Mutations in an antibody Fv designed against Cox17

The target was Cox17 from leotiomyceta, a small chaperone that supplies copper for the assembly of cytochrome c oxidase.

Target sequence: MSWLFGSSSDKAAPAPAEPQTKPAQTDKPKPCCVCKDEKTARDDCMLFSKSDDPAKECQSMIDQYKTCMAGFGFKV

Starting Fv: VH: QITLKESGPTLVKPTQTLTLTCTVSGFSLTLYYVHWIRQPPGKALEWLGVILVLGDADYNAAFMSRLTITKDNSKNQVVLTMNNMDPVDTATYYCARLSGSGGELVYWGQGTLVTVSS VL: DIQMTQSPSSLSASVGDRVTITCKASQDIYNYLAWYQQKPGKAPKLLIYDATSLQTGVPDRFSGSGYGTDFTFTISSLQPEDIATYFCQQAYRLRMTFGQGTKLEIK

This is the structural model for those sequences.
């Protein structure tokens, strides 16, 4: 199973005014419900790691999930 | 030496909130997941959830409406909170860690009995 | 979620007997299957991981076999100290699930 980041690049401008969600609306996506592919990749890496240090082996997947969550305004 | 230990034992009344603390030693909570599992007397083990390395958690769908798992990395503590306890929630509660090379649970706490009764 | 169906629910056998317990997964879990022993009042103890691999310190009278959905746990020659409950666990998903357990009694 690969990373399958097939990349939902619907965020053509992850930087800018994404704050359109910024009116701090209650309809903002919840942490449970975004970045699912990145979360699955992290968790599969951690689960199937054969390393004495799974977190080090899986660091790129951990960082990818963290970066994705930051794009939605969630700090993890 | 890797160890996990649950707080308790605990007696709670129906509708009250359960709080259990798992204290870990010999590994970092920034590097390993910690699972919570329970076992009602004479019954099968039930997976409750897991606290992940970034501090996010996954829950068994049957419990997610009333279950919260958090951690404090610097205190080596994982905390389970379960609201609205019912007599059917009477069980031994375990915290446990995977081997580090697979999905099997090698390191278990001794377990703590939670009794829910009036 | 992946359901684990274990049989029998209880079993009575004599010292020296070969004991077999089976576990069936509701979907392919490849070889990601663990077997545990649990004695009364104690936390479970891992015996077998990856369906067939013996955990360190576990006597070789314990063994496991299977792949995919059908798994078997065997005690080749039952000993008095083997009285316990045995159960399987799928280790294929982070959301782990357990078999219902088999209570083993010795006559």
């Amino acid at each position: 199973m690969s990373w399958l980041f097939g990349s939902s690049s619907d965020k053509a401008a992850p930087a800018p005014a994404e704050p359109q969600t910024k009116p701090a609306q209650t309809d903002k996506p919840k942490p449970c419900c975004v970045c699912k592919d990145e979360k699955t990749a992290r968790d599969d890496c951690m689960l199937f790691s054969k390393s004495d240090d799974p977190a080090k082996e899986c660091q790129s997947m951990i960082d990818q999930y963290k970066t994705c969550m930051a794009g939605f305004g969630f700090k993890v | 030496q890797i160890t996990l230990k649950e707080s308790g034992p605990t007696l709670v009344k129906p509708t009250q909130t359960l709080t259990l603390t798992c204290t870990v030693s010999g590994f970092s909570l920034t590097l390993y997941y910690v699972h919570w599992i329970r076992q009602p007397p004479g019954k099968a083990l039930e997976w409750l959830g897991v606290i992940l390395v970034l501090g996010d958690a996954d829950y068994n769908a049957a419990f997610m409406s009333r279950l919260t798992i958090t951690k404090d990395n610097s205190k080596n503590q994982v905390v389970l909170t379960m609201n609205n306890m019912d007599p059917v929630d009477t069980a031994t509660y375990y915290c446990a860690r995977l081997s580090g090379s697979g999905g099997e649970l090698v390191y278990w706490g001794q377990g703590t009995l939670v009794t829910v009764s009036s | 979620d992946i359901q684990m169906t274990q049989s029998p629910s209880s079993l009575s056998a004599s010292v020296g007997d070969r004991v077999t317990i089976t576990c069936k997964a509701s979907q392919d879990i490849y070889n990601y299957l663990a077997w545990y022993q649990q004695k009364p009042g104690k936390a479970p103890k891992l015996l077998i991981y990856d369906a067939t691999s013996l955990q360190t310190g576990v006597p070789d009278r314990f063994s496991g076999s299977g792949y995919g959905t059908d798994f078997t746990f065997t005690i080749s020659s039952l000993q008095p100290e083997d009285i316990a409950t045995y159960f399987c666990q799928q280790a294929y998903r982070l959301r782990m699930t357990f078999g219902q357990g088999t209570k083993l009694e010795i006559k």

The site was largely helical. It combined the charged target residues K39, R42 and D43 with the nonpolar M46, L47 and F48, continued through a polar loop from S49 to D53, and took in P54, A55, I62, Y65, K66 and the terminal V76. All three VH complementarity-determining regions (CDRs) met this surface, as did those of VL.

Binder residues are labelled VH or VL, and numbering is sequential along each chain. Both the structures and the effects described were computed, and no binding was measured. Each step made one mutation in the template, the best design up to that point.

Step 1. VH D56E, in CDR-H2, appeared to leave predicted affinity lower. The aspartate had formed a salt bridge with target R42, whereas the mutant could not be placed on the target with confidence. Glutamate keeps the charge but adds a methylene group, so the reach of the carboxylate probably mattered. The template was unchanged.

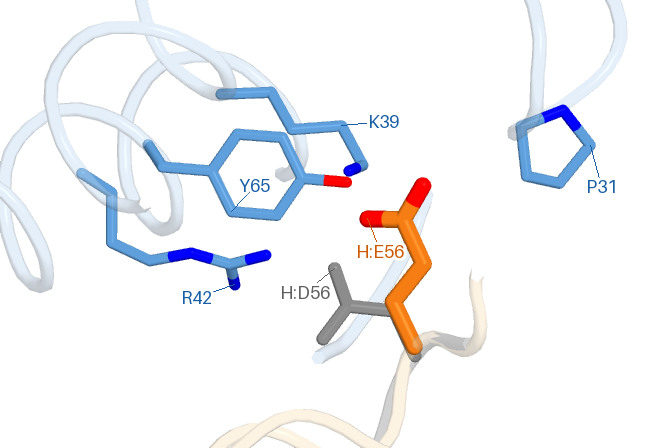
VH D56E laid onto the template's pose near target K39, R42 and Y65, with the old side chain gray, the new one orange and target residues blue. Here and below, any dashes link polar atoms that lie close in one sampled model; some don't hold up in repeat predictions, and the text doesn't count them.

Step 2. With VH S101T applied in CDR-H3, predicted binding was reduced. The serine had rested against target K50 and made a backbone hydrogen bond to it. Threonine retains the hydroxyl and adds a methyl group, but no reliable complex emerged to show why so small a change was costly. Serine was kept.

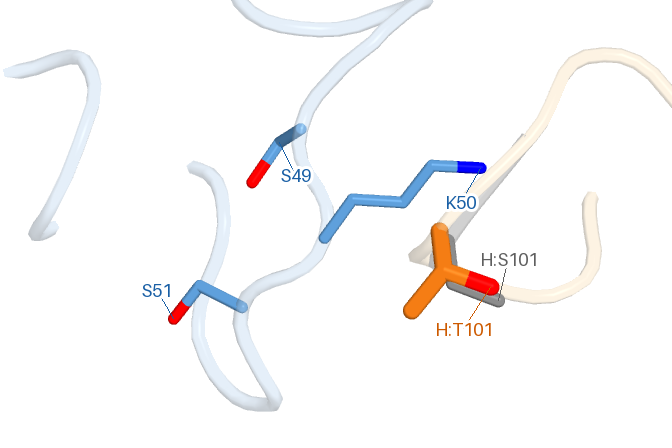
VH S101T superimposed on the template's pose, with target S49, K50 and S51.

Step 3. Relative to the template, VH V53F in CDR-H2 made the Fv a poorer predicted binder. Valine had made a nonpolar contact with target I62; with phenylalanine, the binding mode became uncertain. Both side chains are hydrophobic, which suggested that the size or shape of the ring was the difficulty. The mutation was dropped.

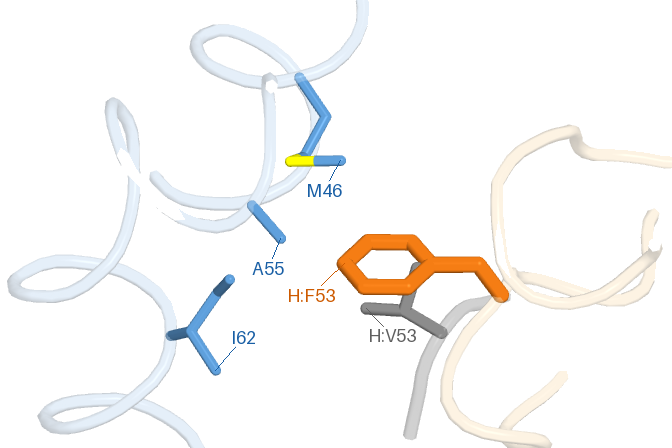
VH V53F beside target M46, A55 and I62.

Step 4. VH Y33W, in CDR-H1, seemed to lower the computed affinity. Tyrosine had hydrogen-bonded to target R42 and D43 while lying against M46, and the mutant gave no dependable arrangement. Tryptophan is larger and lacks the hydroxyl, so it probably could not reproduce that combination of polar and nonpolar contacts. Tyrosine stayed.

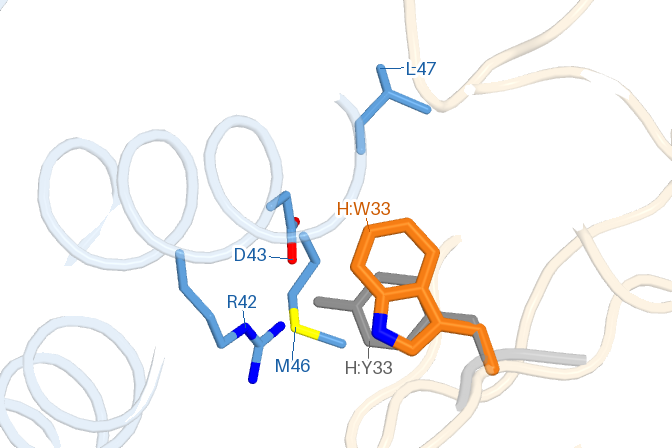
VH Y33W laid onto the template's pose, with target R42, D43, M46 and L47.

Step 5. With VH D56L applied, modelled binding was reduced. Leucine resembles aspartate in its branching but has no charge with which to pair with target R42, and the Fv was no longer positioned convincingly. A similar shape was apparently no substitute for the carboxylate, and the template kept its aspartate.

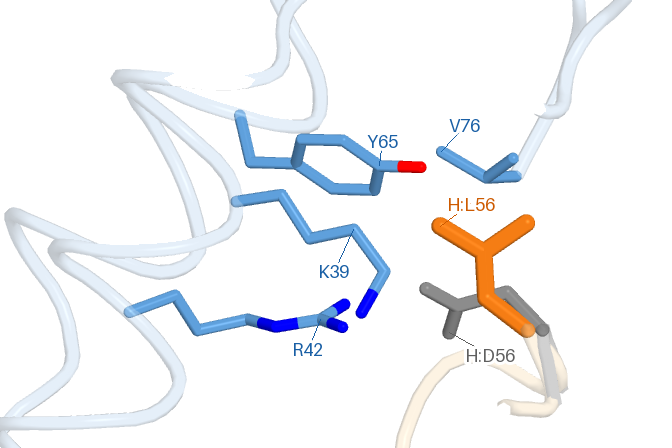
VH D56L superimposed on the template's pose, with target K39, R42, Y65 and V76.

Step 6. Relative to the template, VH L98K in CDR-H3 made the Fv a better predicted binder. Leucine had only grazed target L47, and lysine made similarly faint contact with M46 and L47. The new charge formed no salt bridge with the target, and VH S101 lost its backbone hydrogen bond to target K50, so the contacts did not explain the gain. This variant became the template.

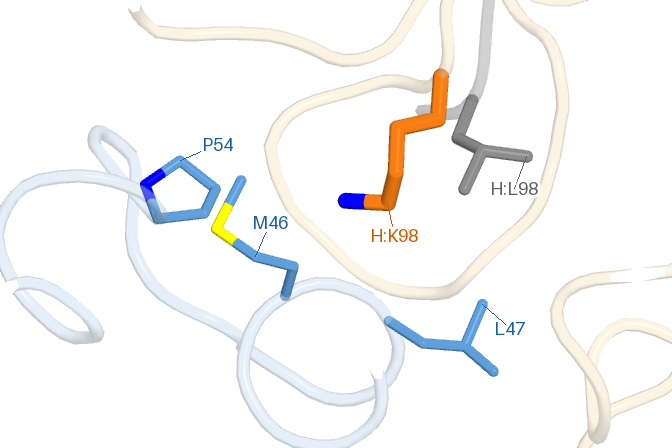
VH L98K with target M46, L47 and P54.

Step 7. VL Y32K, in CDR-L1, appeared to leave predicted affinity about where it was. Lysine lay against target F48, as tyrosine had. Its methylene groups can cover part of an aromatic ring, which may be why a second ring was not needed here. Lacking a clear advantage, the mutation was not carried forward.

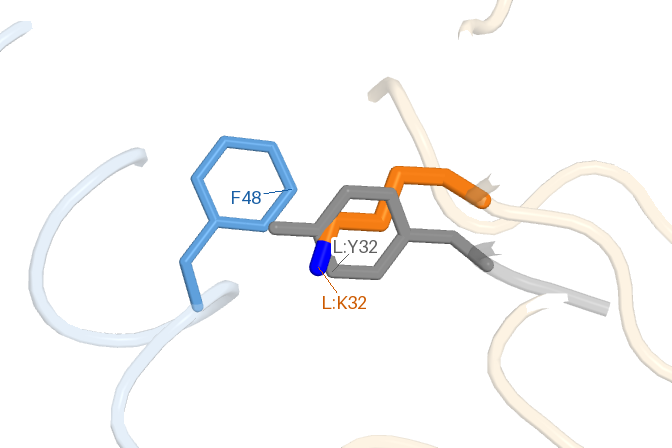
VL Y32K beside target F48.

Step 8. With VH Y33F applied, predicted binding was greatly reduced. Phenylalanine preserved the contact with target M46 but lost the hydrogen bonds to R42 and D43. Because the two side chains differ only by a hydroxyl, this was a clean comparison: much of the tyrosine's value seemed to lie in a group that can both donate and accept hydrogen bonds. Tyrosine was retained.

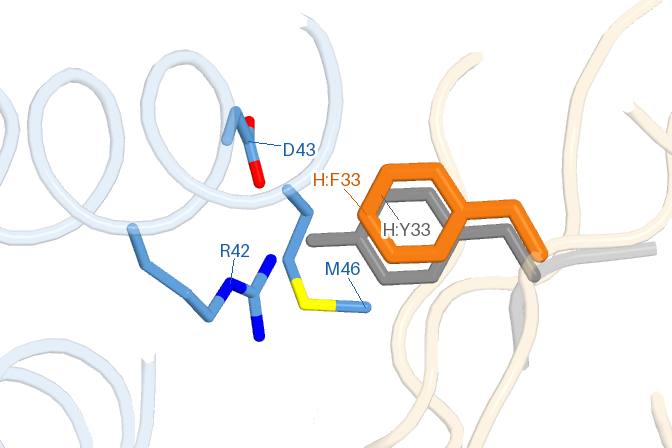
VH Y33F with target R42, D43 and M46.

Step 9. Compared with the template, VL A91Y in CDR-L3 gave a far poorer predicted binder. Alanine and tyrosine both made only marginal contact with target L47 and F48, leaving the loss unexplained at the interface. The large ring may instead have crowded neighbouring loops of the Fv. Alanine stayed.

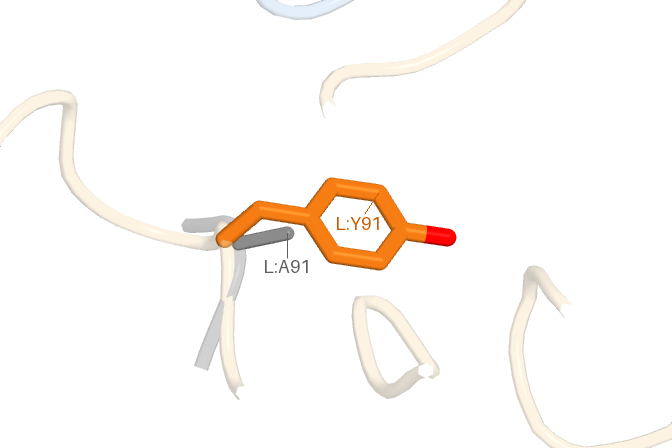
VL A91Y, with no target residue close enough to be drawn.

Step 10. VH G102W, in CDR-H3, seemed to leave computed affinity much lower. Glycine had brushed target L47, S49 and K50, and the mutant had no well-defined position on the target. Glycine permits close approach and backbone conformations that other residues disfavor, and tryptophan may have interfered with either. The mutation was discarded.

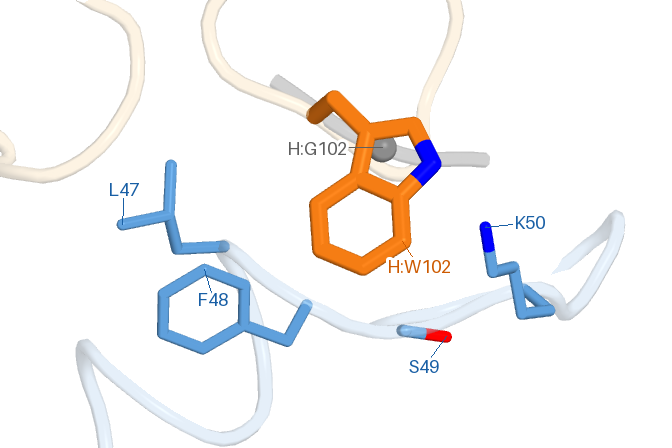
VH G102W with target L47, F48, S49 and K50.

Step 11. With VH D56G applied, modelled binding fell sharply. Removing the side chain removed the salt bridge to target R42, and no trustworthy complex was obtained. Glycine adds no bulk, so the missing charge was a likelier cause than crowding, although a more flexible CDR-H2 could also have contributed. The template stood.

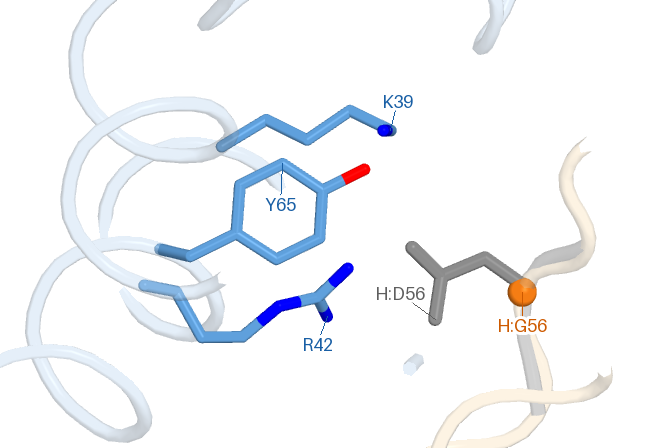
VH D56G laid onto the template's pose, with target K39, R42 and Y65.

Step 12. Relative to the template, VL Y92N in CDR-L3 made a roughly equivalent predicted binder. Tyrosine had packed against target F48, whereas the smaller, polar asparagine only skimmed L47 and F48. Giving up this aromatic contact at no clear cost suggested that it contributed little. The template nevertheless kept tyrosine.

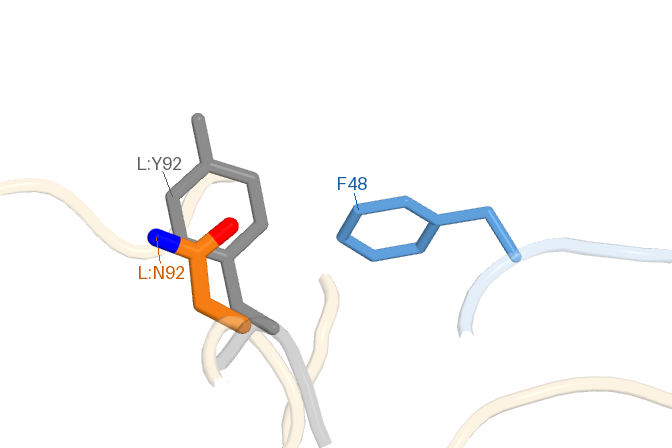
VL Y92N beside target F48.

Step 13. VH L31S, in CDR-H1, appeared to raise predicted affinity. Leucine had leaned on target A55, while serine lightly touched M46, D53, P54 and A55. Elsewhere, VH K98 gained a hydrogen bond to the backbone of target S49. A small polar residue may have suited the edge of the polar loop and let the Fv settle differently. The mutation joined VH L98K in the template.

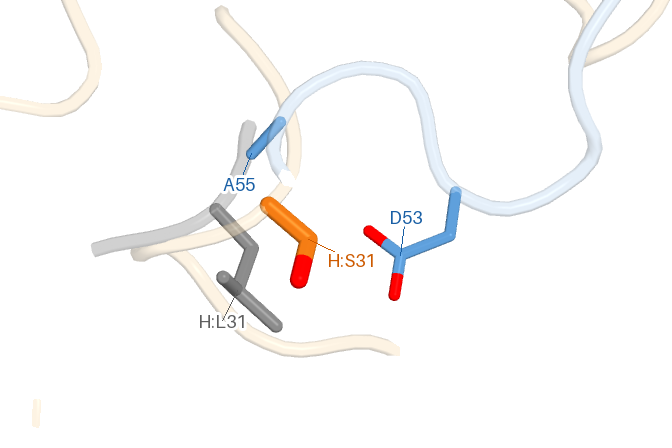
VH L31S with target D53 and A55.

Step 14. With VH G102W applied to this newer template, predicted binding was reduced. Glycine had lain just within reach of target L47 and K50, but tryptophan found no consistent partner. VH S101 gained a hydrogen bond to target D52, which evidently did not compensate. A loss on both templates supported a preference for glycine's small size or flexibility, and glycine was kept.

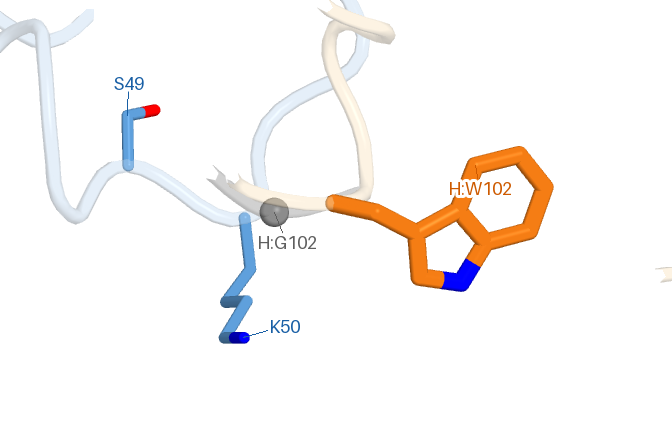
VH G102W with target S49 and K50.

Step 15. Compared with the template, VH S101V gave an approximately equivalent predicted binder. By now the serine only grazed target S49 and K50, and valine made a backbone hydrogen bond to K50, which requires no side-chain hydroxyl. Valine is branched like threonine, so branching alone was unlikely to explain step 2, although the templates differed. Serine remained.

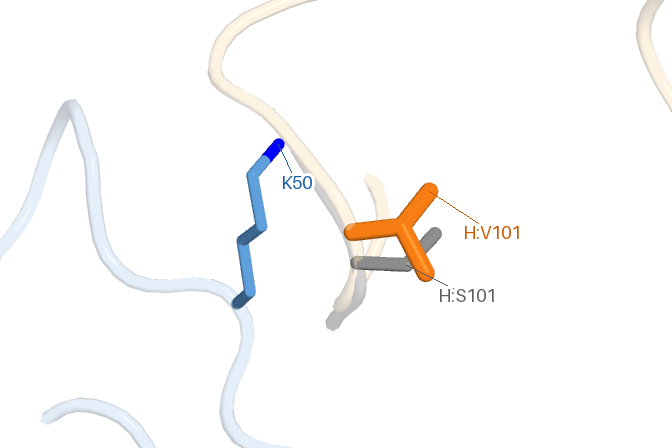
VH S101V beside target K50.

Step 16. VH D56W seemed to leave modelled affinity far lower. A bulky, neutral indole replaced the partner of target R42, and the orientation of the Fv could not be established. Glutamate, leucine, glycine and tryptophan had now all fared worse than aspartate, implying that the position needed both negative charge and a short side chain. The template was unchanged.

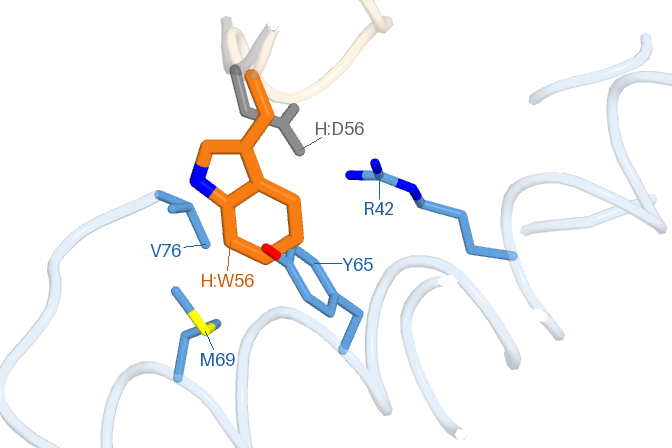
VH D56W superimposed on the template's pose, with target R42, Y65, M69 and V76.

Step 17. With VH L54F applied in CDR-H2, predicted binding was greatly reduced. Leucine had nestled among target I62, Y65, K66 and V76, whereas phenylalanine lay against R42 and I62. The disturbance spread: VH Y33 lost its hydrogen bond to target R42, VH L52 its packing against the same arginine, and VH V53 its contact with target I62. The rigid ring probably fitted poorly and displaced its neighbours. Leucine was retained.

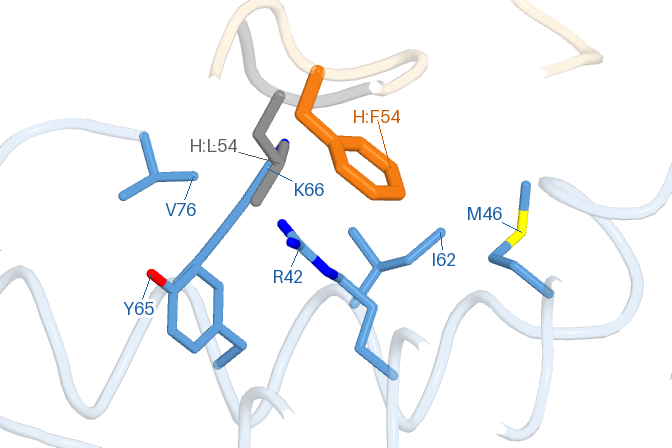
VH L54F with target R42, M46, I62, Y65, K66 and V76.

Step 18. Relative to the template, VH S99G in CDR-H3 made the Fv a better predicted binder. Neither serine nor glycine touched the target consistently, so direct contacts could not account for the gain. Glycine may have allowed the loop to adopt a more suitable conformation. The mutation was carried forward.

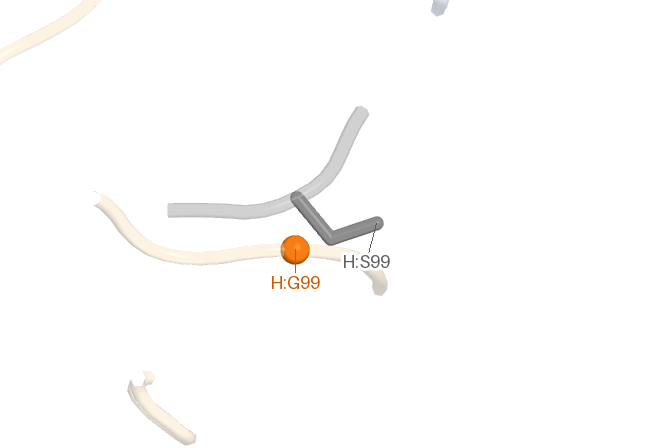
VH S99G, with no target residue near enough to be shown.

The best design combined VH L31S, L98K and S99G with an unchanged VL, and was predicted to be a far better binder than the starting Fv.

Final Fv: VH: QITLKESGPTLVKPTQTLTLTCTVSGFSLTSYYVHWIRQPPGKALEWLGVILVLGDADYNAAFMSRLTITKDNSKNQVVLTMNNMDPVDTATYYCARKGGSGGELVYWGQGTLVTVSS VL: DIQMTQSPSSLSASVGDRVTITCKASQDIYNYLAWYQQKPGKAPKLLIYDATSLQTGVPDRFSGSGYGTDFTFTISSLQPEDIATYFCQQAYRLRMTFGQGTKLEIK

Its interface was modelled with confidence. VH S31 hydrogen-bonded to target D53 and, backbone to backbone, to A55. CDR-H3 engaged the target's main chain through hydrogen bonds from VH K98 to target S49, from VH S101 to target F48, and from the backbone of VH G102 to target L47. A salt bridge between VL D50 and target K50, present at the start, was no longer seen.

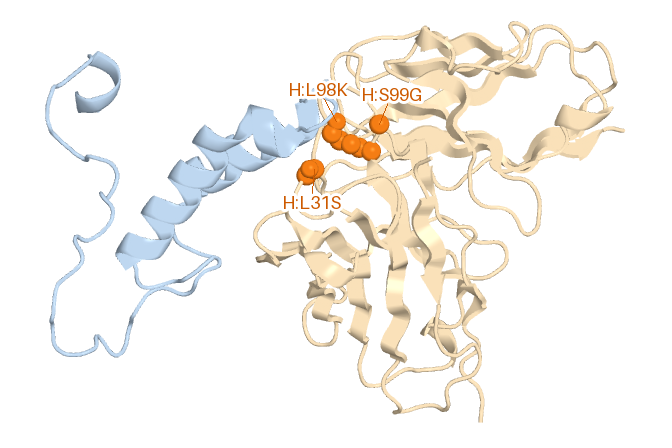
The whole final complex, with the target pale blue, the binder pale orange and the side chains that differ from the start as orange spheres.

For this target, the predictions favored an interface anchored by CDR-H1 and CDR-H2. Its key residues were tyrosine at VH 33, offering a hydroxyl to target R42 and D43; aspartate at VH 56, pairing with target R42; and leucine at VH 54, fitting among target I62, Y65, K66 and V76, with a compact valine beside it at VH 53. Around these, they favored a small polar serine at VH 31, a lysine able to reach the target backbone at VH 98, and glycines at VH 99 and 102.

The contacts with target F48 were more forgiving, with lysine tolerated at VL 32 and asparagine at VL 92, while VH 101 gave mixed results. The predictions argued against removing the VH Y33 hydroxyl, changing the length or charge of VH D56, and introducing larger aromatic side chains at VH 33, 53, 54, 56 or 102, or at VL 91.